Engineer: What surface of the target does the binder cover?

Analyst: A largely acidic stretch of helices, strands and loops on a putative restriction endonuclease from Actinomycetes, possibly just one domain of it. All structures and binding changes here are computed, not measured.

Engineer: The target is MSAGPVAPAWMHEHVTAEQYDSWSEEQCAGIEIVDGMVVVSPSASKRRNRLARILANALDSAAGREWNADTDFDVRLQDVPLSNRRPDVVVHRADAIDVTPTRPEHVLLVVEAAAPFPVEVDLGAV

The starting antibody Fv is VH: EVKLVESGGGLGQPGGSLRLSCATSGFTFSIWNMNWARQPPGKALEWLGFIRNKNNGETTEYSASVKGRFTISRDNSQGILYLQMNTLRAEDSATYYCARESRRGLDYWGQGTSVTVSS VL: DVLMTQTPLSLPVSLGDQASISCRFSQSDLDSNISRYLEWYLQKSGQSPKLLIYKSSYRFSGVPDRFSGSGSGTDFTLKISRVEAEDLGVYYCFQKLQTPYTFGGGTKLEIK

Modelled complex:
Amino acid sequence: MSAGPVAPAWMHEHVTAEQYDSWSEEQCAGIEIVDGMVVVSPSASKRRNRLARILANALDSAAGREWNADTDFDVRLQDVPLSNRRPDVVVHRADAIDVTPTRPEHVLLVVEAAAPFPVEVDLGAV
Amino acid sequence: EVKLVESGGGLGQPGGSLRLSCATSGFTFSIWNMNWARQPPGKALEWLGFIRNKNNGETTEYSASVKGRFTISRDNSQGILYLQMNTLRAEDSATYYCARESRRGLDYWGQGTSVTVSS
Amino acid sequence: DVLMTQTPLSLPVSLGDQASISCRFSQSDLDSNISRYLEWYLQKSGQSPKLLIYKSSYRFSGVPDRFSGSGSGTDFTLKISRVEAEDLGVYYCFQKLQTPYTFGGGTKLEIK
């Protein structure tokens, strides 16, 4: 993006937790927030999204009742300045059901796909 | 505490008008998209439309059932959402709800305000 | 407009039963993952709707883990593993995939 003397305001402003939480899913796609700043990641491919879904289902089946596995899940590292990650798969404690957003202390495991793929999806022991 | 309270309901005449208000508190109103929905007595919920937040130009979208007759607007300084209902019809009789929109769904709803349009 | 068909329209249960509610989209092929825009709501008698599930499978804050959402393509399901009295009411699916947004016709969960 190029602008003369002015770049879009959001590129230079710290994103707050309330602002982020007001965004649509489409607006959050392909971004993470690091110390209030938007970090753009490469667009997820159909293959990456399919692999994440398959892996999340497998992990959820294997995790028993103590843990849940989800995709496109916010992991909130801190509120001010906002740091918020969106790993491909998150395994988190099922008993933290009332905790929104999910915090690192409630997370057992995250899976990130390196780009370019493929991704190793076999967990061996669960 | 996030709170939404609808008001302005009552008895309307066919062809007439009513304006509903949704007073909000507990959040930064201007950055959120806001929705209206309704429910005729004994029937399913019906989405009516939304208005985008300030940074997205406060543009609106409507269901076919109300497009051209109803107008959604917002007062960001007072935190109030409006529904202007013109050319009322008997089928507009319903409980009207406002709701805040987030990526996680319509997460907060008002208690509703009743509109009756005599036939 | 995106049409969604909810089945069944009425679901009589005994307390403790498993319940399963279906929501099917009329259109099968859009550019985006439909599941990211599918939500479930419960409306108890005399109350406003309450959000239960967003993005087809994520429980909203405070929603008990006996509720689960699933589905793919155009077919989505809400399950309640053991129905409790507080679960009675009308369940709606809702799509935010494209405007106009639409609710399903509702499923009344009631004691048989």
């Amino acid at each position: 993006m190029s602008a003369g003397p002015v770049a879009p305001a959001w590129m230079h402003e710290h994103v707050t937790a309330e602002q982020y939480d007001s965004w649509s899913e489409e607006q959050c796609a392909g971004i993470e927030i690091v110390d209030g700043m938007v970090v753009v990641s490469p667009s997820a491919s159909k293959r990456r999204n399919r692999l994440a879904r398959i892996l999340a289902n497998a992990l959820d089946s294997a995790a028993g009742r103590e843990w849940n596995a989800d995709t496109d899940f916010d992991v909130r590292l801190q509120d001010v300045p906002l740091s918020n990650r969106r790993p491909d798969v998150v395994v988190h404690r099922a008993d933290a059901i009332d905790v929104t957003p999910t915090r690192p202390e409630h997370v057992l495991l995250v899976v990130e796909a390196a780009a370019p793929f493929p991704v190793e999806v076999d967990l061996g022991a669960v | 505490e996030v709170k939404l309270v609808e008001s302005g309901g009552g008895l309307g005449q066919p062809g007439g008008s009513l304006r509903l208000s949704c007073a909000t508190s507990g959040f930064t109103f201007s950055i959120w998209n806001m929705n209206w929905a309704r429910q005729p007595p004994g029937k399913a919920l019906e989405w009516l439309g939304f208005i985008r937040n300030k940074n997205n130009g406060e543009t609106t979208e409507y269901s076919a059932s109300v497009k051209g007759r109803f107008t959604i607007s917002r007062d960001n300084s007072q935190g109030i959402l409006y529904l202007q209902m013109n050319t009322l019809r008997a089928e507009d009789s319903a409980t009207y709800y406002c709701a805040r929109e987030s990526r996680r769904g319509l997460d907060y709803w008002g208690q509703g305000t009743s509109v009756t349009v005599s036939s | 407009d995106v049409l969604m068909t909810q089945t069944p329209l009425s679901l009589p249960v005994s307390l403790g039963d498993q319940a399963s509610i279906s929501c099917r989209f009329s259109q099968s092929d859009l550019d985006s993952n439909i599941s990211r825009y599918l939500e479930w709501y419960l409306q108890k008698s005399g109350q406003s709707p309450k959000l239960l599930i967003y993005k087809s499978s994520y429980r909203f804050s405070g929603v008990p883990d006996r509720f689960s959402g699933s589905g793919s393509g155009t077919d989505f399901t809400l399950k309640i593993s053991r129905v409790e009295a507080e679960d009675l009411g009308v369940y709606y699916c809702f799509q935010k995939l494209q405007t106009p947004y639409t609710f399903g016709g509702g499923t009344k969960l009631e004691i048989k």

Numbering is sequential along each chain. Binder residues carry VH or VL, and unlabelled ones are the target's. Is the VL S61H mutant a weaker or stronger partner?

Analyst: Apparently neither, in the prediction. In CDR-L2, serine only grazes I97, D98 and T100, and histidine finds no lasting contact. The starting sequence remains the working design.

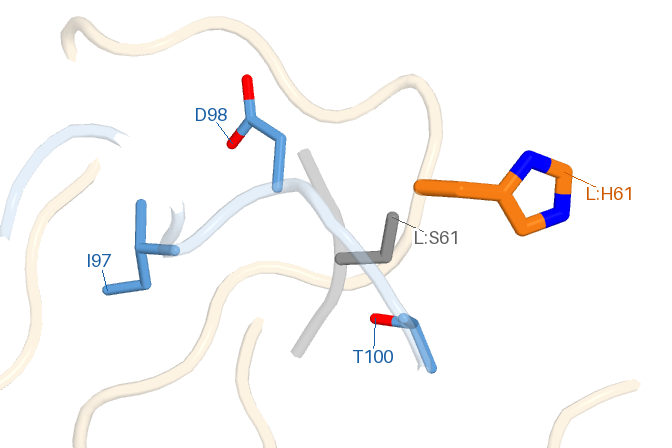
VL S61H beside target I97, D98 and T100, with the old side chain gray, the new one orange and target residues blue. Each close-up shows one of several predicted models, with close polar atoms joined by dashes; a bond that most other predictions lack is treated as absent in the text.

Engineer: What would you expect from VL R36K together with VL S57R?

Analyst: Expect stronger binding, probably. In CDR-L1, lysine keeps arginine's salt bridge to E25, though it sits near the like charge of R86. In CDR-L2, serine had no steady contact, whereas the new arginine pairs with D60 and D70, rests against N68 and hydrogen-bonds to the A69 backbone. The pose shifts, and VL Y58 gains H92 and I97. A cation reaching those aspartates is a plausible explanation, but neither mutation is isolated. Both enter the working design.

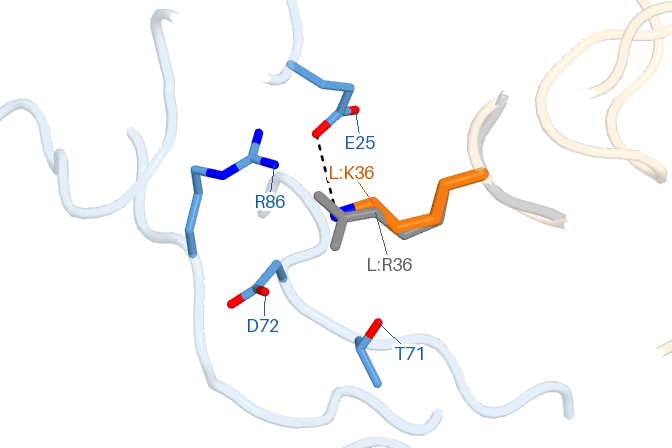
VL R36K near target E25, T71, D72 and R86, with the old binder laid onto the new pose.

Engineer: Rate VL D31Y with VL Y54T as positive, negative or null for affinity.

Analyst: Null, most likely, as modelled. The CDR-L1 aspartate only brushes K46 and R53, while tyrosine lies against K46 and R50. In the framework, threonine loses the hydrogen bond VL Y54 made to T100. A gain may offset a loss, or both may be minor. Neither is kept.

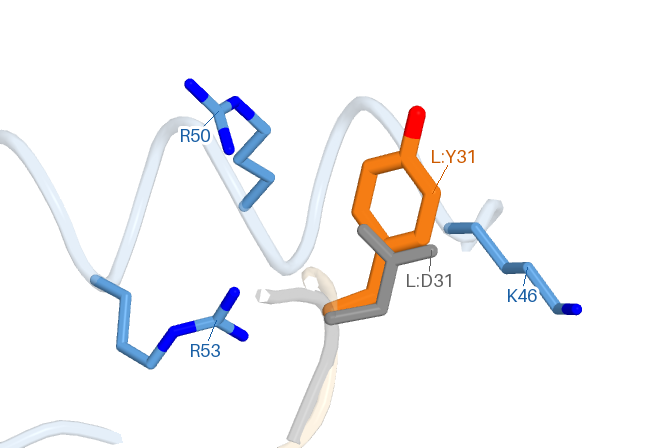
VL D31Y near target K46, R50 and R53.

Engineer: Does VL S32A make a weaker or stronger partner?

Analyst: Neither, the prediction suggests. Serine and alanine both lack a steady target contact at this CDR-L1 position, so removing the hydroxyl presumably costs nothing. Serine stays.

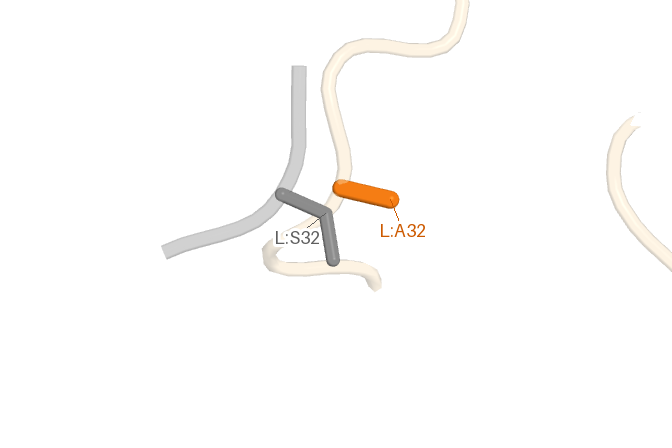
VL S32A, with no target residue close enough to be drawn.

Engineer: What would you expect from VH I31T?

Analyst: Expect much stronger binding. In CDR-H1, isoleucine lies against E18, Q19 and S22, with a backbone hydrogen bond to S22. Threonine gives up the packing, keeps that bond and adds another to S22, so a small polar group seems to suit this polar spot.

The contacts also rearrange more widely. VH T28 and VH W32 lose their hydrogen bonds to E18, while CDR-H2 engages: VH R52 forms a salt bridge with E26, VH N53 bonds to Q27, and VH N55 makes a backbone hydrogen bond with W10. That may account for much of the gain. Threonine joins the working design.

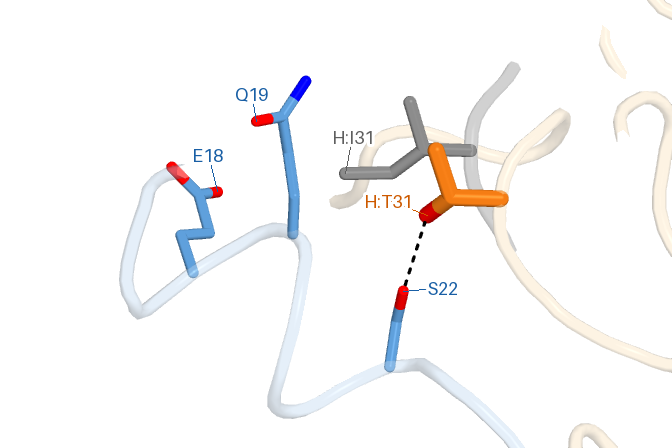
VH I31T beside target E18, Q19 and S22.

Engineer: How do you rate VL R59Y for affinity?

Analyst: Strongly negative, by prediction. In the working design, this CDR-L2 arginine forms a salt bridge with D98. Tyrosine rests against I97 and D98 but cannot pair charges. Further away, VH S102 loses its packing on S22, VH R103 its backbone-to-backbone bond with W23, and VL K36 its packing on E25. The salt bridge may help seat the whole Fv, and arginine stays.

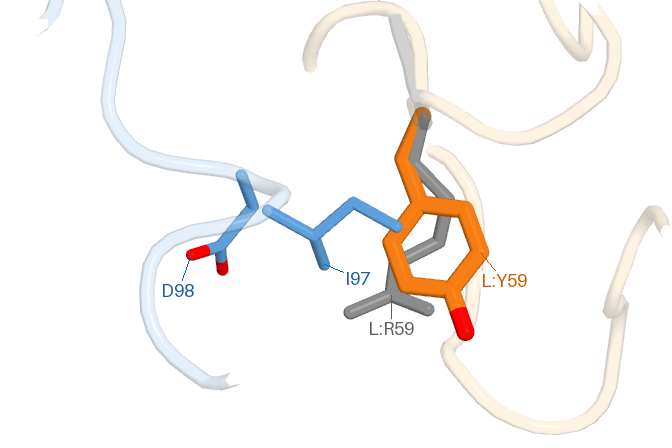
VL R59Y beside target I97 and D98.

Engineer: Is the mutant with VH N55H and VH R104V a weaker or stronger partner?

Analyst: Weaker, it appears from the model. In CDR-H2, histidine trades asparagine's packing and backbone bond at W10 for packing on W23. In CDR-H3, valine loses arginine's contact with T100 and removes a positive charge near an acidic surface. VH N33 gains a bond to Q27, but VH S102 slips off S22. This mutant alone cannot apportion the loss, and both mutations are dropped.

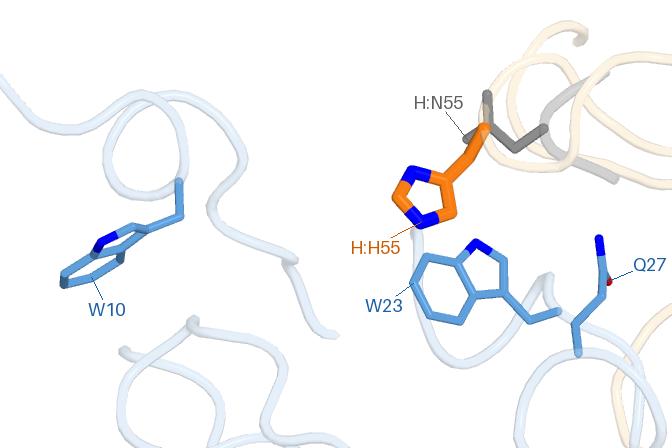
VH N55H near target W10, W23 and Q27.

Engineer: What would you expect from VH R103I?

Analyst: Expect far weaker binding. This CDR-H3 arginine forms salt bridges with D21 and D74, hydrogen-bonds to the backbone of Y20 and W23, and nestles against Y20, S24, E25 and C28. With isoleucine, no reliable binding arrangement emerges. The site seems to need arginine's reach, charge and hydrogen-bond donors, despite R76 and R86 nearby. Arginine stays.

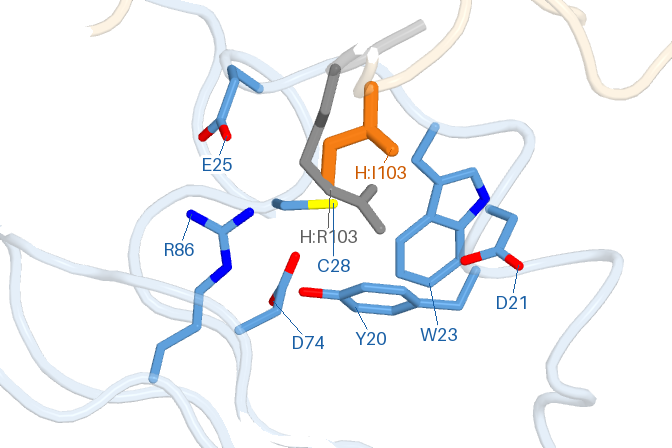
VH R103I among target Y20, D21, W23, E25, C28, D74 and R86.

Engineer: Rate VL S35K for affinity.

Analyst: Positive, most likely, as computed. The CDR-L1 serine has no steady partner, but lysine reaches a target helix, hydrogen-bonding to N57 and forming a salt bridge with D60. Its length and charge probably make the difference. VH N56 also gains a bond to E26. Lysine enters the working design.

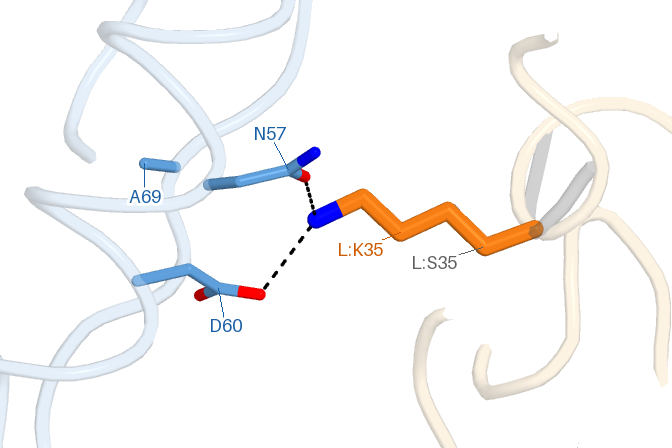
VL S35K near target N57, D60 and A69.

Engineer: Is VL Y58V a weaker or stronger partner?

Analyst: Weaker, the prediction indicates. This CDR-L2 tyrosine hydrogen-bonds to N68, D70 and H92 and fits against D70, F73, H92 and I97. Valine, short and nonpolar, retains only I97. VL K35 also loses its bond to N57 and VL R57 its bond to A69, and a salt bridge gained between VH R104 and D21 apparently cannot compensate. Tyrosine stays.

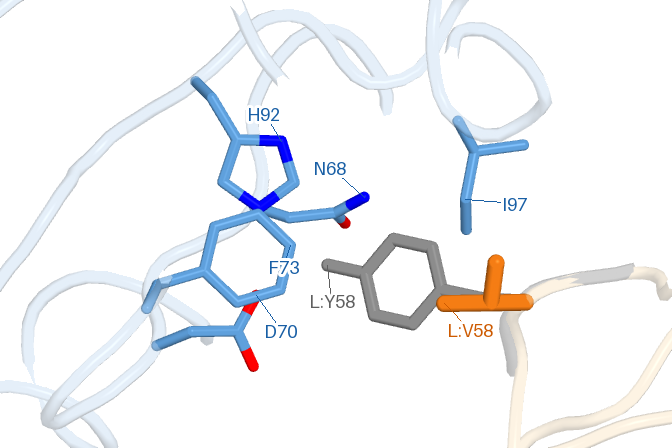
VL Y58V among target N68, D70, F73, H92 and I97.

Engineer: What would you expect from VL Y37I with VL Y58W?

Analyst: Expect much weaker binding. VL Y37, in CDR-L1, lies against E25, and VL Y58 holds the network just described. After both mutations, the model cannot place the binder with confidence. Tryptophan is bulkier and lacks the hydroxyl, while isoleucine removes a broad aromatic face, so either or both could be responsible. Neither is kept.

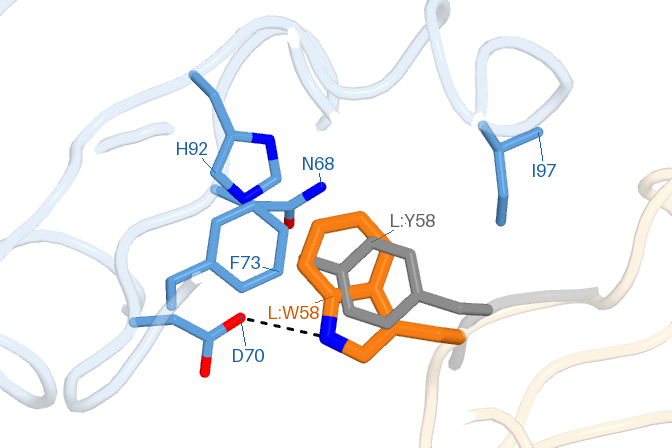
VL Y58W among target N68, D70, F73, H92 and I97.

Engineer: Rate VL R59Y again, now with VL K35 in the working design.

Analyst: Strongly negative in this prediction too. The D98 salt bridge goes, and this time tyrosine holds no steady contact. The same CDR-H3 contacts with S22 and W23 disappear, along with the bond from VH N56 to E26. Tyrosine fares badly with or without packing, which points to the lost charge. Arginine stays.

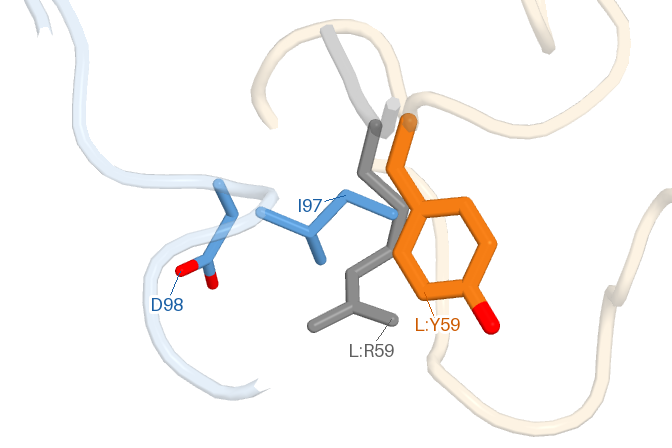
VL R59Y near target I97 and D98.

Engineer: Is VH N55H on its own a weaker or stronger partner?

Analyst: Apparently neither, as modelled. Histidine gives up W10 and only skims Q27, and VH N56 loses its bond to E26, so those contacts seem dispensable. This casts suspicion on VH R104V in the earlier pair, although the working design has changed since. Asparagine stays.

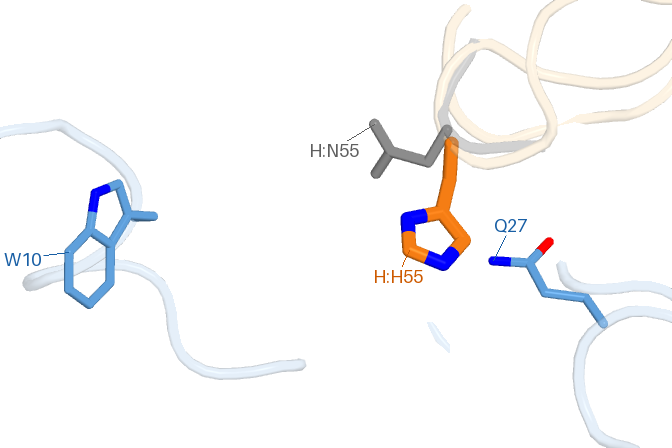
VH N55H near target W10 and Q27.

Engineer: What would you expect from VH E101D?

Analyst: Expect roughly unchanged binding. Both acids hardly reach S22 from CDR-H3, so shortening the side chain probably matters little. VL K35 loses its bond to N57 at no evident cost. Glutamate stays.

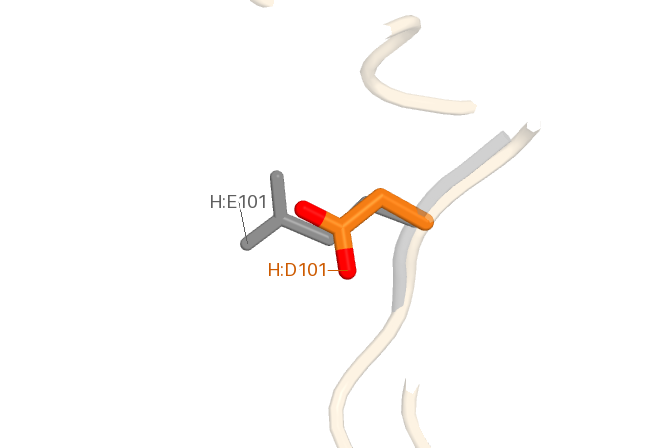
VH E101D, with no target residue close enough to be drawn.

Engineer: Which design is best overall?

Analyst: The one carrying VH I31T, VL S35K, VL R36K and VL S57R. It has a confidently modelled interface and is predicted to bind far better than the start.

Its sequence is VH: EVKLVESGGGLGQPGGSLRLSCATSGFTFSTWNMNWARQPPGKALEWLGFIRNKNNGETTEYSASVKGRFTISRDNSQGILYLQMNTLRAEDSATYYCARESRRGLDYWGQGTSVTVSS VL: DVLMTQTPLSLPVSLGDQASISCRFSQSDLDSNIKKYLEWYLQKSGQSPKLLIYKSRYRFSGVPDRFSGSGSGTDFTLKISRVEAEDLGVYYCFQKLQTPYTFGGGTKLEIK

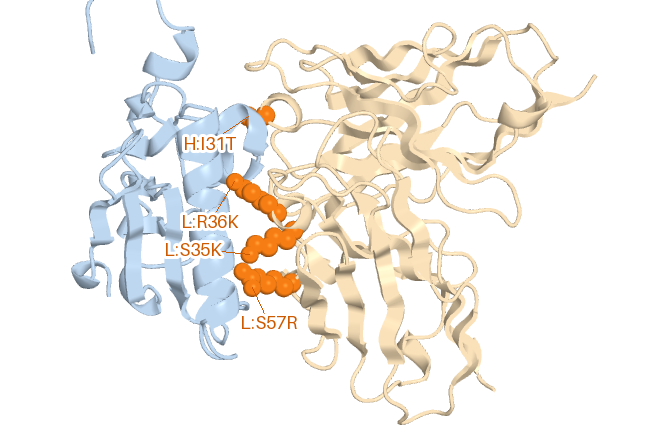
The whole final complex, with the target pale blue, the binder pale orange and side chains that differ from the start as orange spheres.

Engineer: What does this target want from a binder?

Analyst: The predictions favor long, positive side chains that reach its acids: VH R103 at D21 and D74, VL R59 at D98, and VL K35 at D60. VL R57 at D60 and D70 and VL K36 at E25 fit that pattern, though they are only assessed together. The predictions also favor a small, polar threonine at VH 31 against S22, and tyrosine at VL 58, combining ring packing with hydrogen bonds around D70 and H92.

They argue against swapping VH R103 or VL R59 for uncharged, hydrophobic residues, shrinking VL Y58, or replacing VL Y37 and VL Y58 together. At the fringe, the mutations at VL 32, VL 61, VH 55 and VH 101 offer little predicted change on their own.